Biochemist: The target is the CppA protein from Bacillota: MTLFDKVVFKTPVVRVNNRDLNIAFYESTLGFKLISEENAIAIFSSWENPENTFIIEESPEYRTRAVDGTKKLAKIVVKTSKKDIEQLLARDNDFEKIFQGQNGYAFEAVSPEGDHFILHCEDNLNELKEINKPEIKKEEHYKGISHFTFESITLNVLNKEESQSFYQDLFDGQFPIHLDFQEAEGDDLQIEPNETWDIEILENQVPSDFDLLALKKAIESKGYSAYLDAKETVLVLSDLSNIEIWFQK

The starting nanobody is: QVQLVESGGSLVQPGGSLRLSCAASGRTSGIYYMGWFRQAPGKEREFVAAINWSSGSTNYADSAKGRFTLSRDNTKNTVYLQMNSLKPDDTAVYYCAAGQYRLDPRSAHYYMYWGQGTQVTVSS

Structural biologist: All structures and shifts in binding here are computed predictions, with no measurement to confirm them.

Biochemist: Numbering each chain sequentially, what do the nanobody changes S29R in CDR1 and S54V and S57I in CDR2 do?

Structural biologist: The modelled interaction gets stronger. Ser29 hydrogen-bonds to target Glu192, whereas Arg29 forms a salt bridge with Glu195. Val54 trades a hydrogen bond to the backbone of target Asn194 for packing against that residue, and Ile57 reaches target Ala40 as well as Asn39. Charge pairing and added nonpolar surface may both help. This mutant becomes the template, the design on which further changes are made.

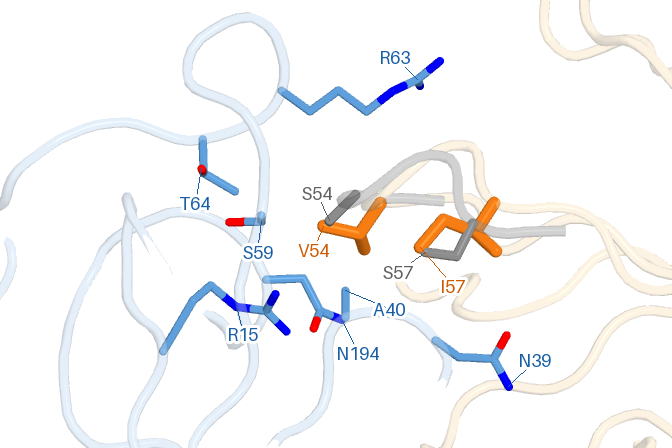
S54V and S57I, with old side chains gray and new ones orange, near target Asn39, Ala40 and Asn194 in blue. The close-ups each come from a single predicted structure, whose polar contacts are dashed; the text goes by what most predictions agree on, which may be fewer bonds.

Biochemist: What about Y101W and H109N in CDR3?

Structural biologist: That mutant is predicted to bind far worse. In the template, Tyr101 nestles among target Tyr227, Val236, Glu244 and Trp246, while His109 lies against Asp229 and Lys231. Tryptophan may be too bulky there, but the mutant cannot be placed reliably, and either change could be responsible.

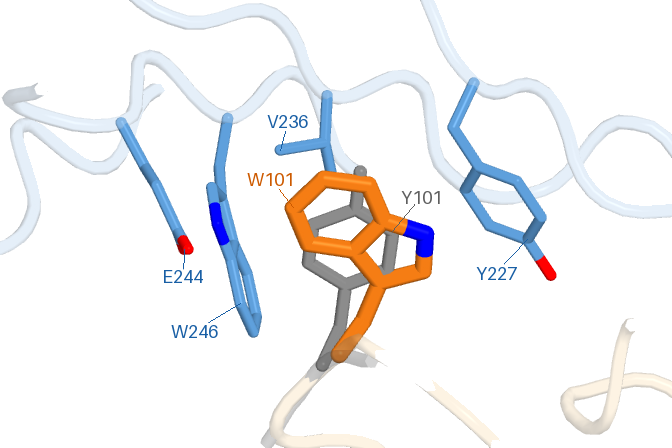
Y101W among target Tyr227, Val236, Glu244 and Trp246.

Biochemist: And R27K in CDR1, with R102L and L103E in CDR3?

Structural biologist: They are expected to reduce affinity sharply, leaving no dependable binding mode. Arg27 has no stable partner, but Arg102 pairs with target Glu57 and Glu203, and Leu103 rests on target Val234 and Trp246. Removing a positive charge from the acidic patch and putting a carboxylate on the hydrophobic one both look costly.

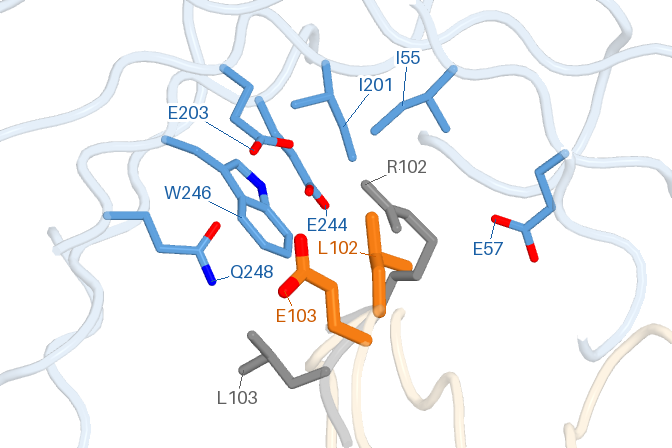
R102L and L103E, overlaid on the template's pose, near target Glu57, Glu203 and Trp246.

Biochemist: How does W53Y in CDR2 fare with R102F?

Structural biologist: The modelled interaction gets much weaker, and its geometry is uncertain. Trp53 has a backbone hydrogen bond with target Arg63, which tyrosine could in principle keep. Phenylalanine cannot reproduce Arg102's salt bridges, making it the likelier cause.

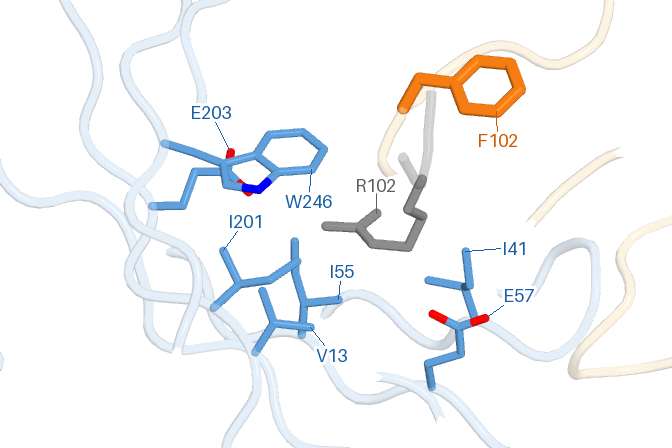
R102F, overlaid on the template's pose, near target Ile41, Glu57 and Glu203.

Biochemist: What happens with R29Y and the CDR2 change N59Y?

Structural biologist: Predicted binding is far worse. Tyrosine cannot form Arg29's salt bridge to target Glu195, and at position 59 it replaces an asparagine that only grazes target Asn39. Lost charge or added bulk might matter, but there is no trustworthy complex to tell which.

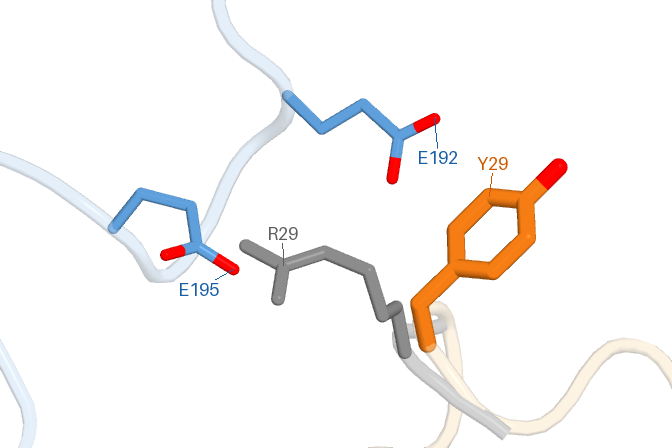
R29Y, overlaid on the template's pose, beside target Glu192 and Glu195.

Biochemist: Suppose we combine R27H and Y32R in CDR1 with N52P in CDR2.

Structural biologist: A large drop in affinity is expected, with no clear placement on the target. Tyr32 normally lies against target Glu57 and hydrogen-bonds to it, while Asn52 just brushes it. Losing the ring could remove useful packing, and proline could distort CDR2.

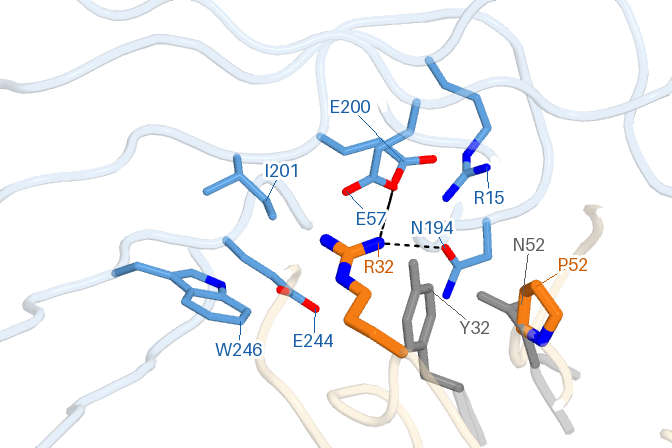
Y32R and N52P near target Arg15, Glu57 and Asn194.

Biochemist: What about R29H with Y110N in CDR3?

Structural biologist: This mutant is predicted to bind worse. His29 touches target Glu192 and Glu195, but offers Glu195 a hydrogen bond in place of the salt bridge. Asn110 largely loses the tyrosine's contact with target Asp229, and binder His109 shifts from target Asp229 and Lys231 to Ala230. Both loops may therefore hold less snugly.

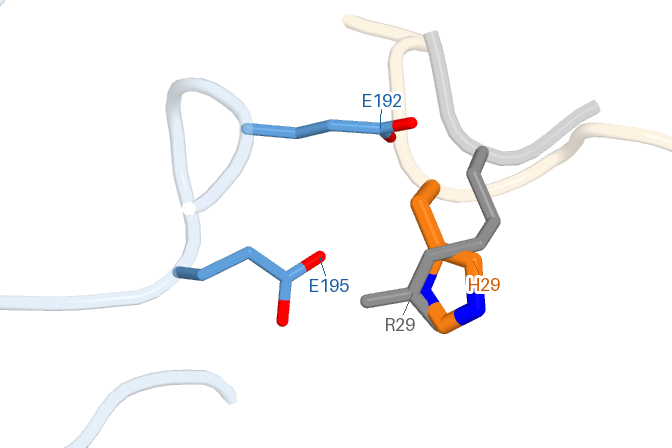
R29H beside target Glu192 and Glu195.

Biochemist: And R27H with S55N in CDR2?

Structural biologist: Together they are expected to enhance affinity, and both enter the template. His27 hydrogen-bonds to target Glu192, where the template's arginine has no lasting contact. Ser55 only skims target Glu58, Pro60 and Tyr62, whereas the longer Asn55 settles against Pro60. Target Arg63 also gains contacts with binder Arg29 and Val54 while losing its packing with framework Arg72. A closer fit of either loop could explain the gain.

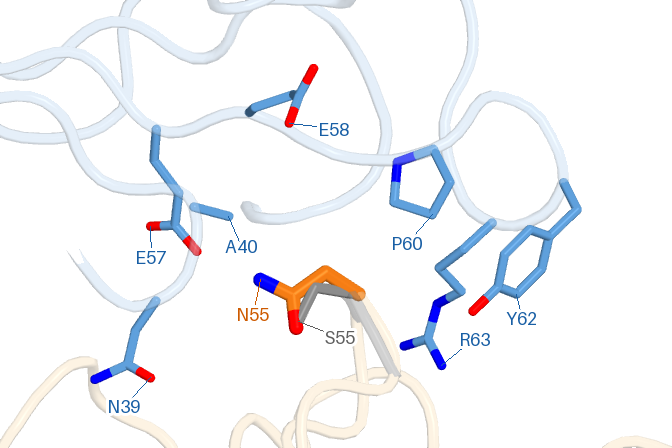
S55N near target Glu58, Pro60 and Tyr62.

Biochemist: On that template, what do R29N and V54I do?

Structural biologist: They make the modelled interaction much weaker. Asn29 scarcely reaches target Glu192, giving up the salt bridge to Glu195 and a backbone hydrogen bond with Arg63. Ile54 still sits against target Asn194 and swaps packing on Arg63 for a backbone hydrogen bond. I suspect the loss of Arg29, though it is not isolated here.

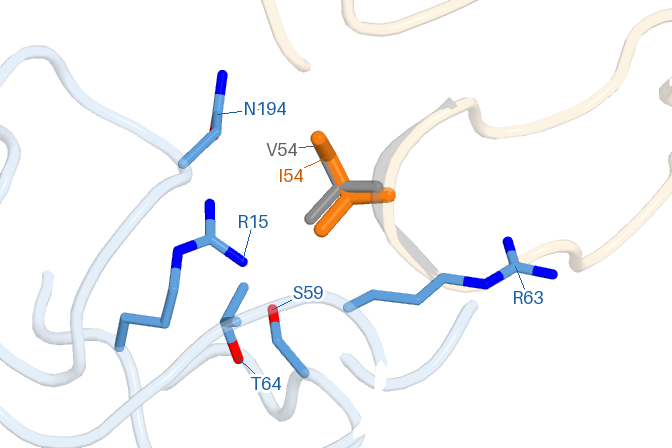
V54I near target Arg63 and Asn194.

Biochemist: How about Y32H, W53D and H109D, one in each CDR?

Structural biologist: The prediction is far worse binding, without a well-defined complex. Tyr32 contacts target Glu57 and Asn194, Trp53 lightly touches target Arg63, and His109 lies against target Asp229 and Lys231. The new aspartates may be repelled by this largely acidic surface, and histidine may not reach as far as Tyr32.

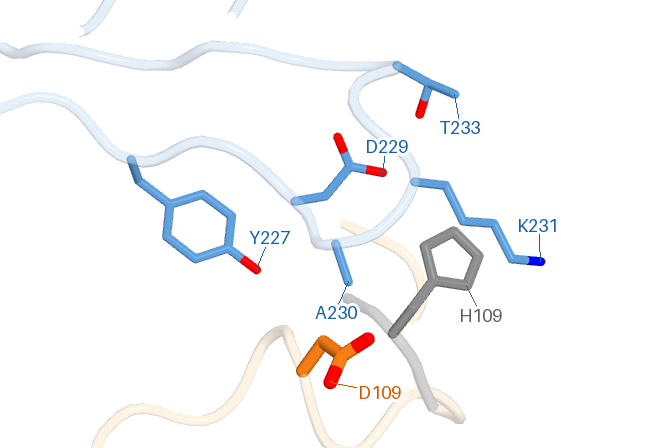
H109D near target Asp229 and Lys231.

Biochemist: What comes of M34V in CDR1 and M112Q in CDR3?

Structural biologist: Predicted affinity is essentially unchanged, so the template stays. Neither residue at position 34 engages the target consistently. Gln112 keeps methionine's packing against target Tyr227 and adds a hydrogen bond to it, as does binder His109 through a backbone contact. These bonds may merely repay the cost of displacing water.

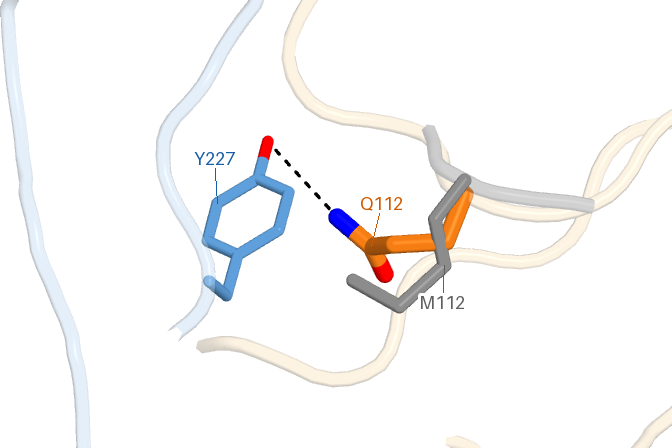
M112Q beside target Tyr227.

Biochemist: And N52R together with R102F?

Structural biologist: They are expected to reduce affinity greatly. Asn52 is only marginally in touch with target Glu57, while Arg102 lies against target Ile41 and pairs with Glu203. No reliable arrangement emerges, so the new arginine may either fail to replace the lost one or cause trouble itself.

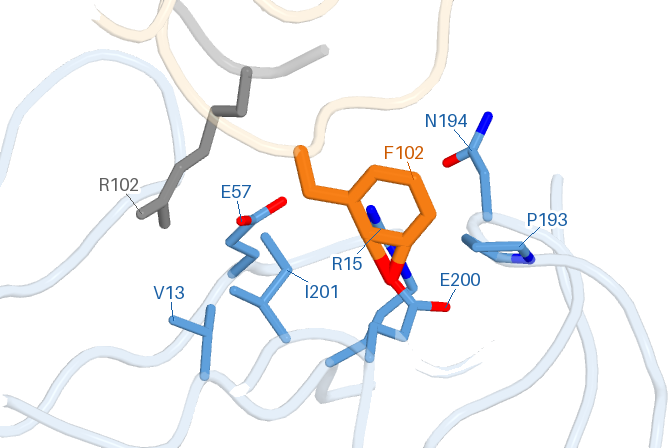
R102F with target Val13, Glu57 and Ile201.

Biochemist: What if R102F comes with R29S and Y110M?

Structural biologist: Again the modelled interaction is much weaker, with the binder's position unresolved. The changes remove the arginines that pair with target Glu195 and Glu203, plus the ring resting on Asp229. Every mutant lacking Arg102 fares badly, which suggests it matters, although each carries other changes.

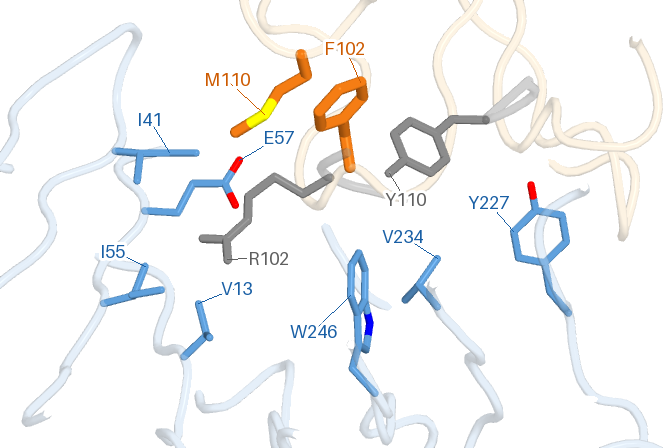
R102F and Y110M with target Ile41, Glu57, Tyr227 and Val234.

Biochemist: What do G99I and S107P in CDR3 do?

Structural biologist: That mutant is predicted to bind better and becomes the template. Neither position makes a persistent target contact before or after, so direct contacts do not explain it. Elsewhere, binder Leu103 gains packing with target Tyr227, and binder His109 a hydrogen bond to Asp229. Replacing glycine and introducing proline both restrict the backbone, which may steady CDR3 in a suitable shape.

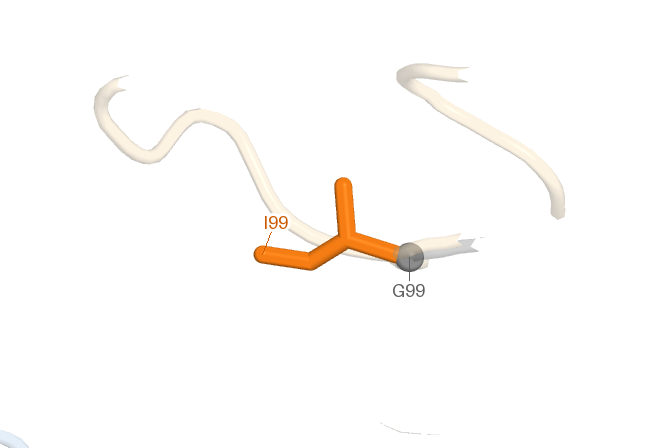
G99I, with no target residue near enough to draw.

Biochemist: How do W53S and N55W fare?

Structural biologist: The modelled interaction gets weaker. Position 53 only brushes target Arg63 either way. Trp55 spreads over target Ala40, Glu58, Ser59 and Pro60 and hydrogen-bonds to the Glu58 backbone, but loses Asn55's backbone hydrogen bond with Tyr62. The contacts do not readily explain the decline; perhaps Trp53 supports the shape of its own loop.

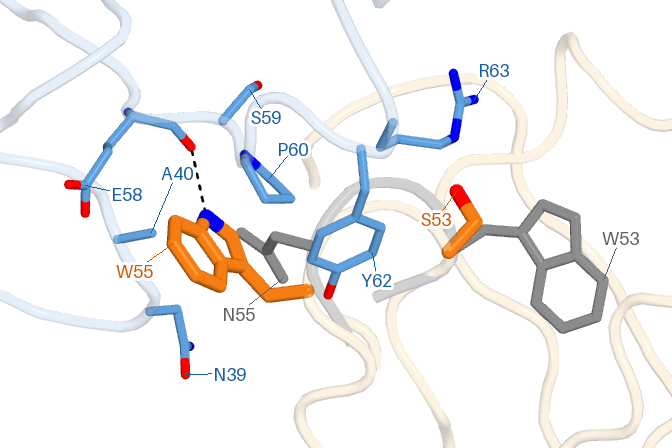
N55W and W53S near target Glu58, Pro60, Tyr62 and Arg63.

Biochemist: And L103M with Y110G?

Structural biologist: Expected affinity falls steeply. Met103 keeps leucine's contacts with target Tyr227, Val234 and Trp246. Gly110 retains a backbone hydrogen bond with target Tyr227 but has no ring to lay against Asp229 and Val234, and binder Arg29 loses its contacts with target Arg63. Lost packing and added flexibility at position 110 seem the likeliest causes.

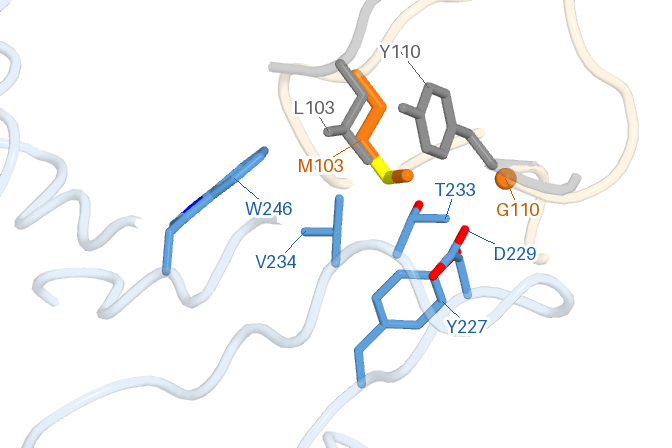
L103M and Y110G near target Tyr227, Asp229, Val234 and Trp246.

Biochemist: Which design comes out best overall?

Structural biologist: The template carrying R27H, S29R, S54V, S55N, S57I, G99I and S107P. It is predicted to bind far better than the starting nanobody, with a confidently modelled interface.

Its sequence is: QVQLVESGGSLVQPGGSLRLSCAASGHTRGIYYMGWFRQAPGKEREFVAAINWVNGITNYADSAKGRFTLSRDNTKNTVYLQMNSLKPDDTAVYYCAAIQYRLDPRPAHYYMYWGQGTQVTVSS

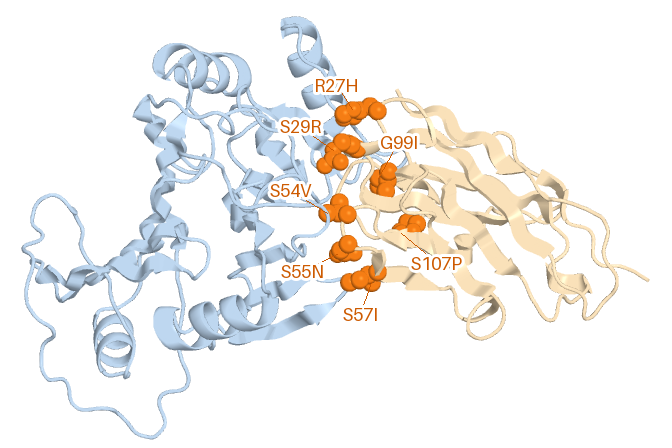
The final complex, with the target pale blue, the binder pale orange and side chains that differ from the start as orange spheres.

Biochemist: So what does this target want from a binder?

Structural biologist: The predictions favor aromatic and hydrophobic CDR3 side chains, namely Tyr101, Leu103 and Tyr110, over the target patch formed by Tyr227, Val234, Val236 and Trp246, with binder His109 beside Asp229. They also favor positive charges and hydrogen-bond donors facing the target's glutamates: Arg102 for Glu203, Arg29 for Glu195, Tyr32 for Glu57 and His27 for Glu192.

In CDR2, the moderately sized Val54, Asn55 and Ile57 suit the target loops at Asn194, Pro60 and Asn39. Binder Ile99 and Pro107, as a pair, appear to help indirectly, while position 112 accepts methionine or glutamine.

The predictions argue against removing either salt-bridging arginine, adding acidic residues at the interface, shrinking Tyr32 or Tyr110, or assuming that a bigger ring will help. Because every mutant combines changes, each preference at a single position remains an inference.